Q: The target is a bacterial YCII-related domain-containing protein: MKKYLVLYRSEAALSGMTVSEMFARSTPEQMEAGMGAWRAWHEKCGGAVVDLGAPLDKSTAVAAGSEAPSKTSITGYTLLQAGSLEEAVSLMKDHPHFRAPGASVQILECIAMPGM

The starting antibody Fv, numbered sequentially along each chain, is: VH: DVQLQESGPSLVKPSQTLSLTCSVTGDSVEDDYWSWIRKFPGNRLEYMGYVDDLGGTYYNPSLKSRISITRDTSKNQYYLDLNSVTTEDTATYYCANRSGDYWGQGTLVTVSA VL: DIVLTQSPATLSVTPGNSVSLSCRASQSIDFFFHWYQQKSHESPRLLIKYTDELESGIPSRFRGRGRGTRFRLSINSVETEDFGMYFCQQQYGNRATFGGGTKLEIK

Predicted structure:
């Protein structure tokens, strides 16, 4: 089994509709519907979900000698385990995230550090 | 200060490929989602598709077999190719960021023999 | 496919009066919904994003509201510069579609 970092992406984060702002605009009923869809996906995946992750908000780019607020379409993450990248891709089918404007996911294989 | 400018031919013959360029200044094509939209005679708007901040694309299903949207990050441009055009593709073509904050001026493309 | 139905197709108004434009979605699109204005010989101009967020530089006489399937654009005390075409747009998921437009014209 290998670990895969899933980065959730949406155009909404670039256009000023962050996850925090979406929460602020949601009724309890709307939040429950969205959370329910994520729980159903999580249950379907079972042990393949290592860390359900969190929504992500503010970002800052840091380089040698500088830092500044940055732009990113990344809105959240999840950590999966799967036998292959293809299997990790298949786990994301019909994920509730794809309802968000311009939604996509990026899936990155985590590799072991030497001696780990 | 973001600015978008369409360029390309104003006249294309039926069955040819319509190719347009959008030049972006004041932002990087890697930092937003970039769209093509067209307006037909009679004031109907059609969303054609976009390229995202990673170079992934989405196309309107009605155009899926004929459309390609690409980008060149070194030139800070993105492109529309629409294959096998007919007179029904005559429209004003706009480039815009997907959220709609920035639009080009639009370019009229006429498809005629 | 998500269809946006705008009504009325044409709205005639005397400057100084208030108007309301309607847009109805064929399924719920939450608040992923925008209003554009397009005047003759100009590019579309974003007025309101995400149902009710007024864009910078847009006069406060414009107001959006709605959620789900029913959306409205209100213009209080219409001015002569407001005449033109108005389009709604949805951005639920990857698909983006426009409504058929409402022409706002002088009565």
């Amino acid at each position: 089994m290998k670990k895969y970092l899933v980065l959730y992406r949406s155009e909404a984060a670039l256009s000023g509709m962050t996850v925090s702002e979406m929460f602020a605009r949601s009724t309890p009923e709307q939040m429950e519907a969205g959370m329910g869809a994520w729980r159903a996906w999580h249950e379907k995946c079972g042990g393949a979900v290592v860390d359900l992750g969190a929504p992500l908000d503010k970002s800052t780019a840091v380089a040698a000698g500088s830092e500044a607020p940055s732009k990113t379409s990344i809105t959240g993450y999840t950590l999966l385990q799967a036998g292959s990248l293809e299997e990790a891709v298949s786990l994301m089918k019909d994920h509730p995230h794809f309802r968000a404007p311009g939604a996509s996911v990026q899936i990155l294989e985590c590799i072991a550090m030497p001696g780990m | 200060d973001v600015q978008l400018q369409e360029s390309g031919p104003s006249l294309v013959k039926p069955s040819q490929t319509l190719s347009l360029t959008c030049s972006v200044t004041g932002d990087s094509v890697e930092d937003d989602y970039w769209s093509w939209i067209r307006k037909f005679p009679g004031n109907r708007l059609e969303y054609m598709g976009y390229v995202d901040d990673l170079g992934g694309t989405y196309y309107n299903p009605s155009l899926k077999s004929r459309i390609s949207i690409t980008r060149d990050t070194s030139k800070n441009q993105y492109y529309l190719d629409l294959n096998s055009v007919t007179t029904e593709d005559t429209a004003t073509y706009y480039c815009a960021n997907r959220s709609g904050d920035y639009w080009g001026q639009g370019t009229l493309v006429t498809v005629s023999a | 496919d998500i269809v946006l139905t705008q009504s009325p197709a044409t709205l005639s108004v005397t400057p100084g009066n208030s108007v309301s434009l309607s847009c109805r979605a064929s399924q719920s699109i939450d608040f992923f919904f925008h209003w554009y204005q397009q005047k003759s010989h100009e590019s579309p101009r974003l007025l309101i994003k995400y149902t009710d967020e007024l864009e910078s530089g847009i006069p406060s006489r414009f107001r959006g509201r709605g959620r789900g399937t029913r959306f409205r654009l209100s213009i209080n005390s219409v001015e002569t510069e407001d005449f033109g075409m108005y389009f709604c747009q949805q951005q639920y998921g990857n698909r983006a579609t426009f409504g058929g437009g409402t022409k706002l014209e002088i009565k």

A: Every structure and effect on binding here is a computational prediction, not a measurement.

Q: Rate round 1, threonine in place of heavy Tyr33 and leucine in place of light Lys49: helps, hurts, or neutral?

A: Hurts badly, by prediction. Heavy Tyr33 rests against target Glu11, Leu14 and Gly102 and hydrogen-bonds to the Gly102 backbone, while light Lys49 bonds to the backbone of target Ser15. Threonine probably lacks the reach, and leucine's side chain cannot hydrogen-bond, but the variant cannot be placed reliably, so its contacts are unknown.

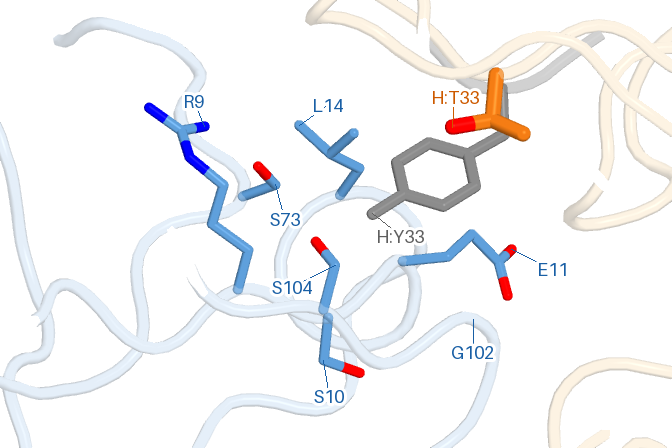
Threonine in place of heavy Tyr33, overlaid on the earlier pose near target Glu11, Leu14 and Gly102, with the old side chain gray, the new orange and target residues blue. In every panel, a dashed line is a polar contact in that particular model; a bond that most other predictions lack is treated as absent in the text.

Q: Lysine in place of heavy Asp31 and leucine in place of light Phe32: keep or toss?

A: Toss; predicted binding worsens sharply. Heavy position 31 only grazes target Leu14 and Lys71 either way. Light Phe32 covers target Met22 and Pro101, whereas leucine holds only Pro101, and backbone hydrogen bonds to target Glu11 and Gly102 disappear elsewhere. The lost ring may matter, though neither substitution is tested alone.

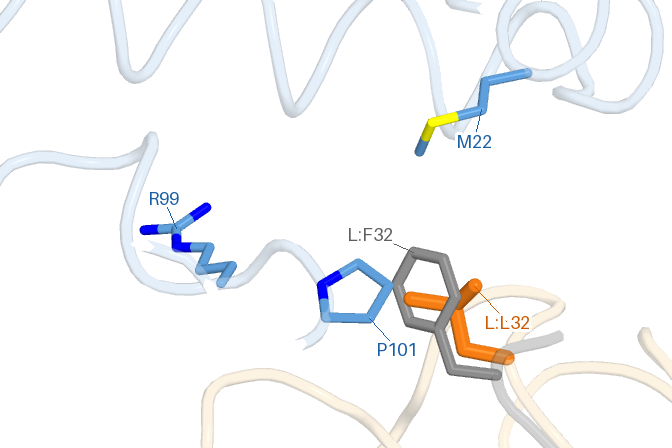
Leucine in place of light Phe32, with target Met22, Arg99 and Pro101.

Q: If the parent sequence acquires glutamate in place of light Tyr92, which way does binding move?

A: Upward, the prediction says, and the substitution is carried forward. Glutamate lies against target Arg99 as tyrosine does and adds a salt bridge, the likely source of the gain. Light Gly93 also gains a backbone hydrogen bond with target Ala100, while light Asn94 loses its bond to target Ala103.

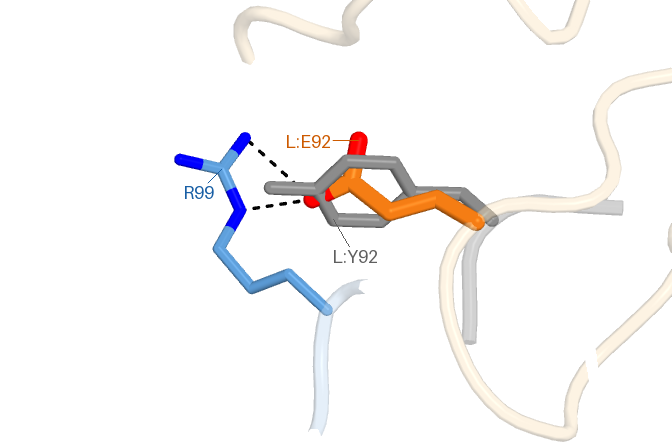
Glutamate in place of light Tyr92, with target Arg99.

Q: What is your verdict on threonine in place of light Asn94: a help, a hindrance, or neither?

A: Neither, as modelled, so asparagine stays. It skims target Gly102, and threonine skims target Ala103, suggesting that little depends on either small polar side chain.

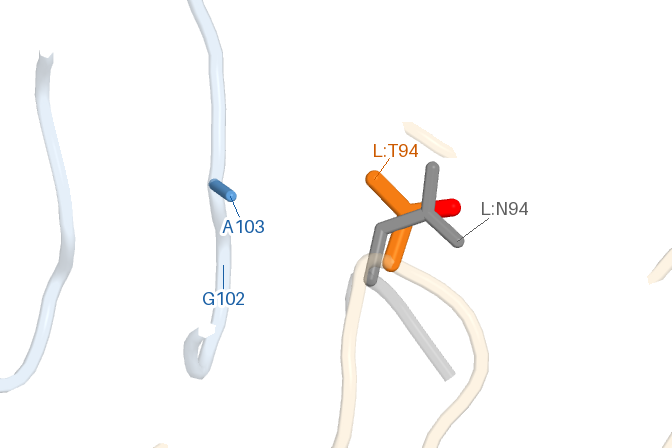
Threonine in place of light Asn94, with target Gly102 and Ala103.

Q: Round 5 puts threonine in place of heavy Ser99 and serine in place of light Tyr50. Is that a gain-of-binding variant?

A: No, it is predicted to lose binding. Light Ser50 keeps the backbone bond to target Arg25 but gives up tyrosine's hydrogen bond to target Ser15 and its packing against Met17. Heavy Thr99 touches target Ser15 but loses a backbone bond to Glu11. The new contacts apparently fail to repay these losses.

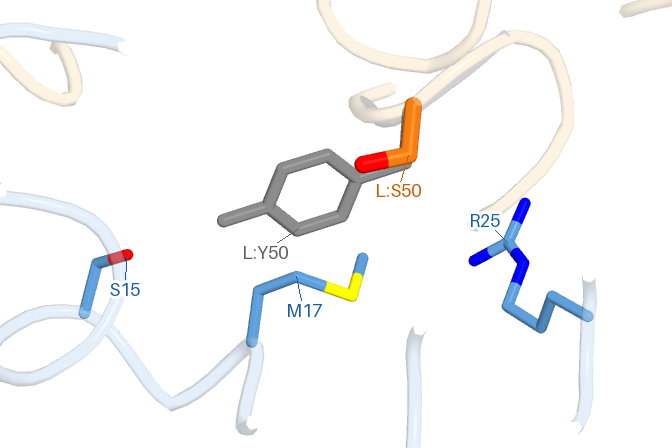
Serine in place of light Tyr50, with target Ser15, Met17 and Arg25.

Q: What do aspartate in place of heavy Tyr33 and lysine in place of heavy Asp53 do to affinity?

A: They greatly reduce predicted affinity. Heavy Asp33 trades the ring's contacts for a negative charge beside target Glu11, which probably repels it. Heavy Lys53 pairs with that glutamate but abandons the salt bridge to target Arg9 and contacts with Leu14 and Ser73. The whole antibody shifts, and heavy Leu54 also leaves target Arg9.

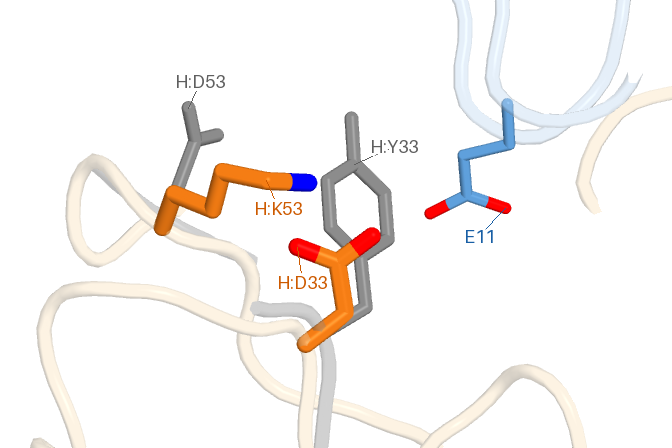
Aspartate in place of heavy Tyr33 and lysine in place of heavy Asp53 near target Glu11, with the old binder overlaid on the new pose.

Q: Rate asparagine in place of heavy Asp32 with tyrosine in place of heavy Arg98: helps, hurts, or neutral?

A: Helps, by prediction, and both join the parent sequence. Asparagine removes a negative charge near target Glu11. Tyrosine gives up arginine's salt bridge to that glutamate but still lies against it, reaches target Pro101 and hydrogen-bonds to the Gly102 backbone. Heavy Ser99 loses its bond to target Glu11. Less repulsion, broader packing or both could explain the gain.

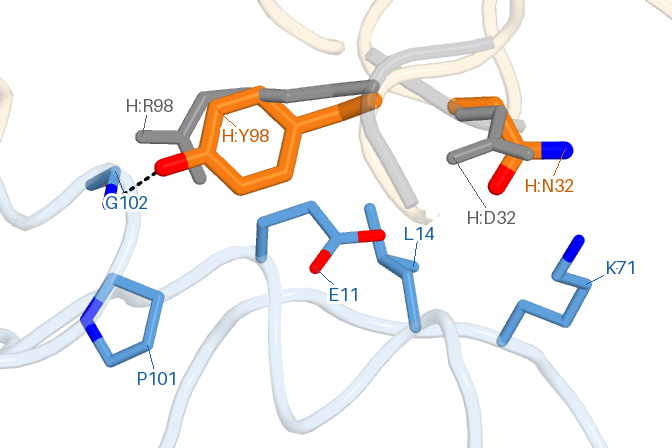
Tyrosine in place of heavy Arg98 and asparagine in place of heavy Asp32, with target Glu11, Pro101 and Gly102.

Q: Round 8 has histidine in place of heavy Asn32, asparagine in place of heavy Tyr33 and leucine in place of light Glu92. Keep or toss?

A: Toss; computed binding falls steeply. Heavy His32 hydrogen-bonds to target Lys71, and heavy Asn33 to target Glu11, but tyrosine's hold on target Leu14 and Gly102 is gone. Leucine touches target Arg99 without pairing with its charge, which light Asp30 does instead. The new polar contacts seem poor replacements.

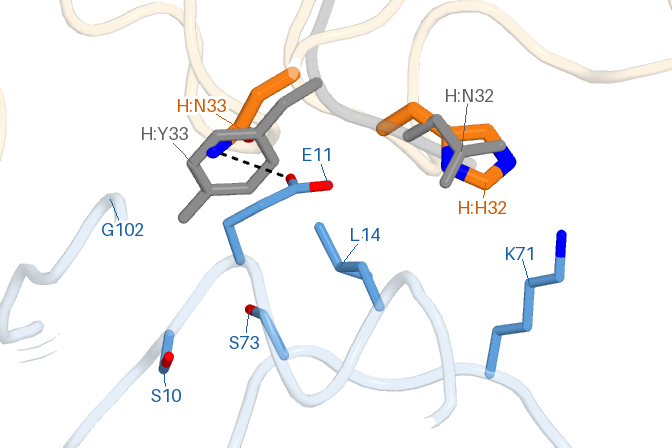
Asparagine in place of heavy Tyr33 and histidine in place of heavy Asn32, with target Glu11, Leu14, Lys71 and Gly102.

Q: If the current parent sequence takes threonine in place of light Asn94, where does binding go?

A: Probably nowhere; the prediction is flat again, and asparagine stays. It brushes target Gly102 and Ala103, while threonine brushes only the latter.

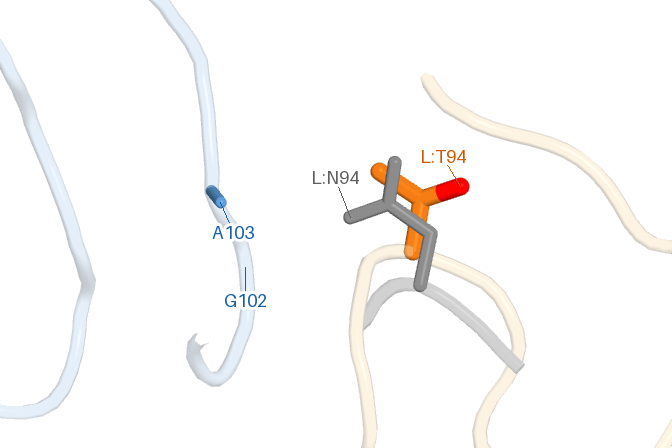
Threonine in place of light Asn94, beside target Gly102 and Ala103.

Q: Your verdict on aspartate in place of light Glu53: help, hindrance, or neither?

A: Neither, as computed, so glutamate remains. Both form a salt bridge with target Arg25, whose long, flexible side chain may accommodate either length of acid.

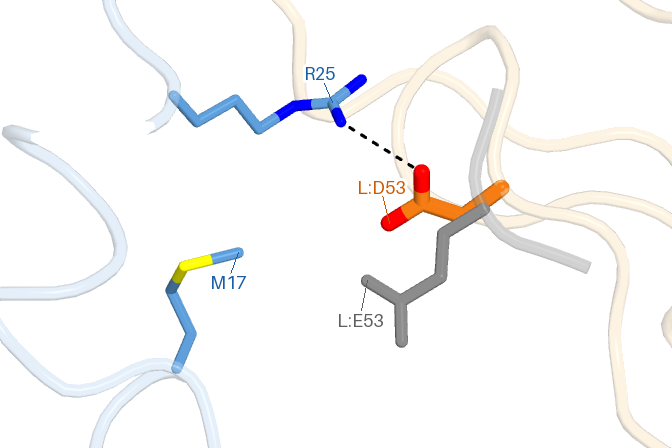
Aspartate in place of light Glu53, with target Met17 and Arg25.

Q: Does histidine in place of heavy Tyr98, with glycine in place of light Glu92, count as a gain of binding?

A: No, the predicted loss is large. Histidine touches and hydrogen-bonds to target Glu11 but lacks tyrosine's contacts with Pro101 and Gly102. Glycine has no side chain to pack or pair with target Arg99. Either loss could be responsible.

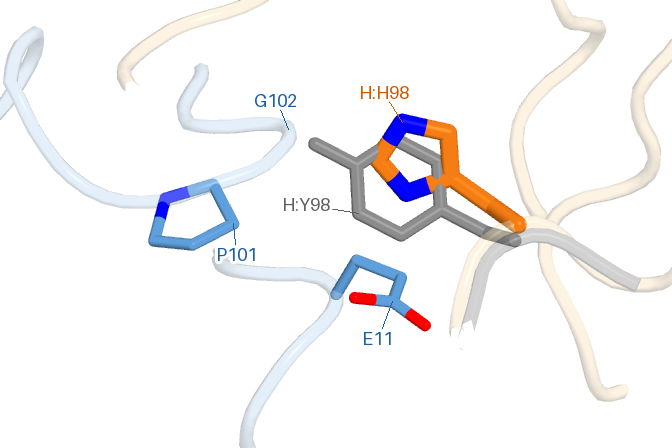
Histidine in place of heavy Tyr98, with target Glu11, Pro101 and Gly102.

Q: In round 12, what does lysine in place of light Gly93 do to affinity?

A: Reduces it, as modelled. Glycine bonds backbone to backbone with target Arg99 and Gly102. Lysine keeps the first bond and leans on that arginine, but loses the second. A long, positive side chain may keep the two loops from fitting closely.

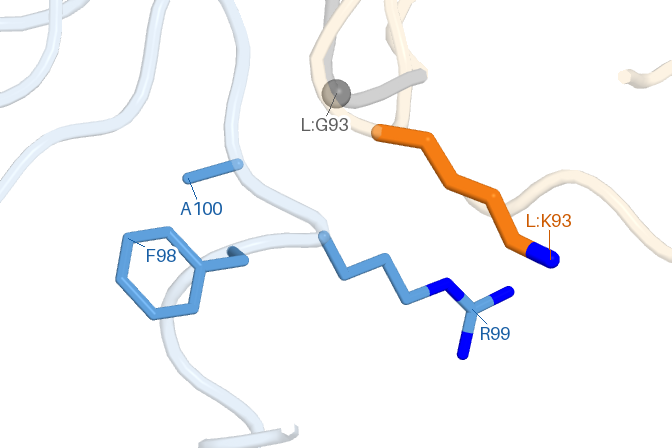
Lysine in place of light Gly93, with target Phe98, Arg99 and Ala100.

Q: How do you rate arginine in place of heavy Ser99, glutamate in place of light Asp30 and arginine in place of light Gly93?

A: Together they hurt predicted binding. Heavy position 99 makes only glancing contact either way. Light Glu30 swaps a hydrogen bond to target Gln30 for a salt bridge with target Arg99. Light Arg93 brings positive charge near that same arginine and loses the bond to target Gly102. This echoes the lysine result, though the blame may be shared.

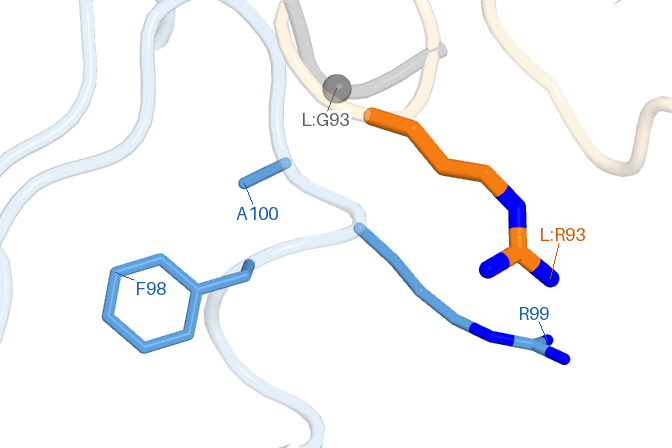
Arginine in place of light Gly93, with target Phe98, Arg99 and Ala100.

Q: Tyrosine in place of both heavy Asp53 and heavy Leu54, plus tryptophan in place of light Phe32: keep or toss?

A: Toss; expected binding is far worse. In the parent sequence, the two heavy residues hold target Arg9 by charge and packing, and light Phe32 fits against target Met22 and Pro101. Three larger side chains may crowd these sites, and a salt bridge is forfeited, but no dependable arrangement emerges to confirm a cause.

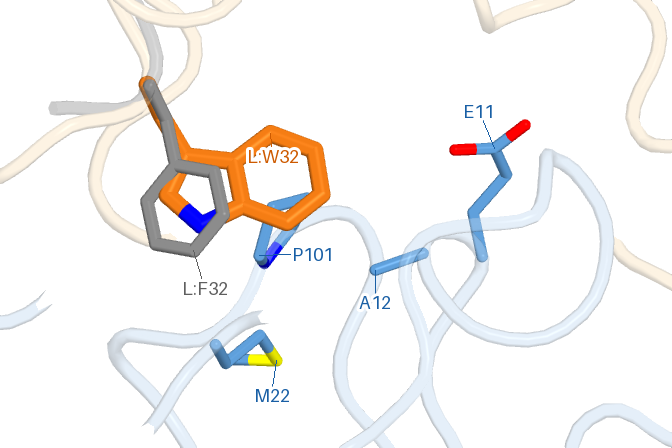
Tryptophan in place of light Phe32, overlaid on the earlier pose near target Met22 and Pro101.

Q: With glycine in place of light Ser28, which direction would binding move?

A: It is predicted to stay level, so serine remains. Both residues scarcely reach target Arg99, leaving little contact to lose.

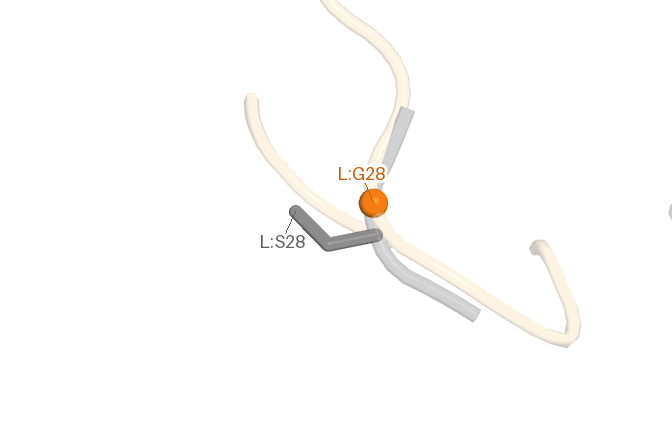
Glycine in place of light Ser28.

Q: What is your verdict on serine in place of heavy Asn32, glutamine in place of heavy Tyr33 and serine in place of light Glu92?

A: A major hindrance, by prediction. Heavy position 32 stays peripheral. Glutamine still lies against target Glu11 and Leu14 but misses Gly102, while light Ser92 loses the packing and salt bridge with target Arg99. Both losses plausibly loosen the grip on that target loop.

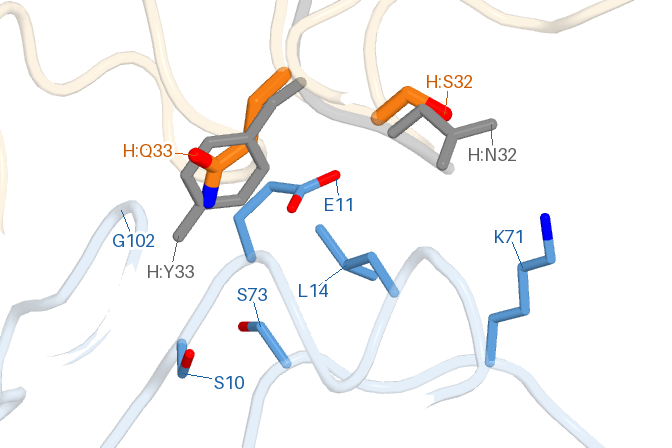
Glutamine in place of heavy Tyr33 and serine in place of heavy Asn32, with target Glu11, Leu14 and Gly102.

Q: Round 17 puts serine in place of heavy Thr57, leucine in place of light Phe33 and proline in place of light Ala96. Is this a gain-of-binding variant?

A: Yes, it gains predicted binding, and all three are kept. None contacts the target steadily, before or after. Elsewhere, light Lys49 regains its bond to the backbone of target Ser15, while heavy Asp53 and Tyr98 lose packing against target Leu14 and Pro101, respectively. These contacts do not explain the improvement.

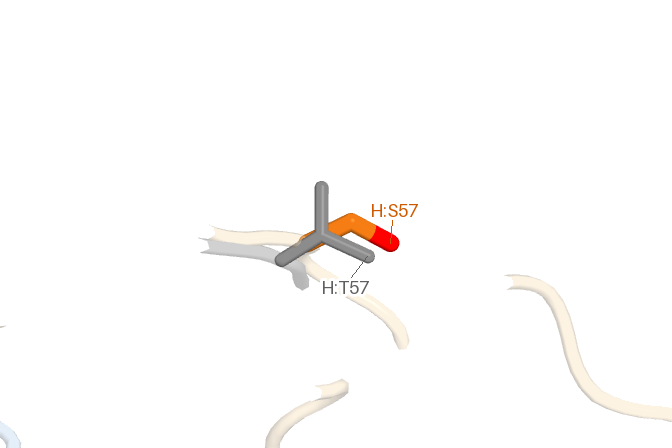
Serine in place of heavy Thr57.

Q: Which design is best overall?

A: The one combining rounds 3, 7 and 17, with heavy Asn32, Ser57 and Tyr98 and light Leu33, Glu92 and Pro96. Its interface is modelled confidently, and its predicted binding is far better than at the start: VH: DVQLQESGPSLVKPSQTLSLTCSVTGDSVEDNYWSWIRKFPGNRLEYMGYVDDLGGSYYNPSLKSRISITRDTSKNQYYLDLNSVTTEDTATYYCANYSGDYWGQGTLVTVSA VL: DIVLTQSPATLSVTPGNSVSLSCRASQSIDFFLHWYQQKSHESPRLLIKYTDELESGIPSRFRGRGRGTRFRLSINSVETEDFGMYFCQQQEGNRPTFGGGTKLEIK

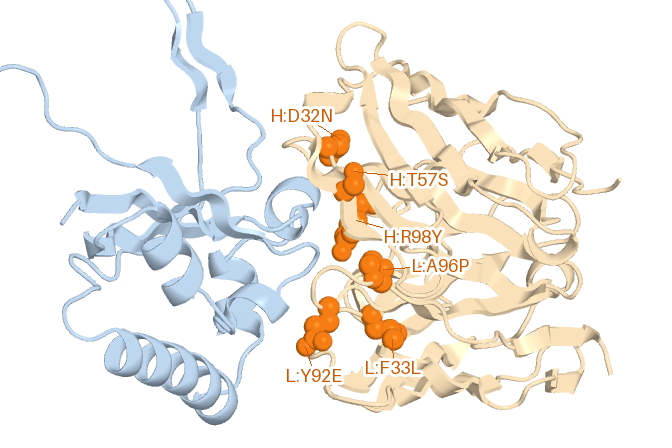
The final complex, with the target pale blue, the binder pale orange and side chains that differ from the start as orange spheres.

Q: What does this target want from a binder?

A: The predictions favor a close grip on the target loop from Arg99 to Gly102. Single substitutions support an acid at light 92 to pair with target Arg99, and glycine at light 93 for backbone bonding.

Combined substitutions suggest, less certainly, tyrosines at heavy 33 and 98 to span target Glu11 and Gly102, a neutral heavy 32, and heavy Asp53 and Leu54 against target Arg9. They also favor the rings of light Phe32 and Tyr50 against target Met22 and Met17. Either acid at light 53 suits target Arg25, and light 28 and 94 tolerate the small changes tried.

The predictions argue against shrinking those contacting aromatics, placing negative charge beside target Glu11, or putting a long, positive side chain at light 93.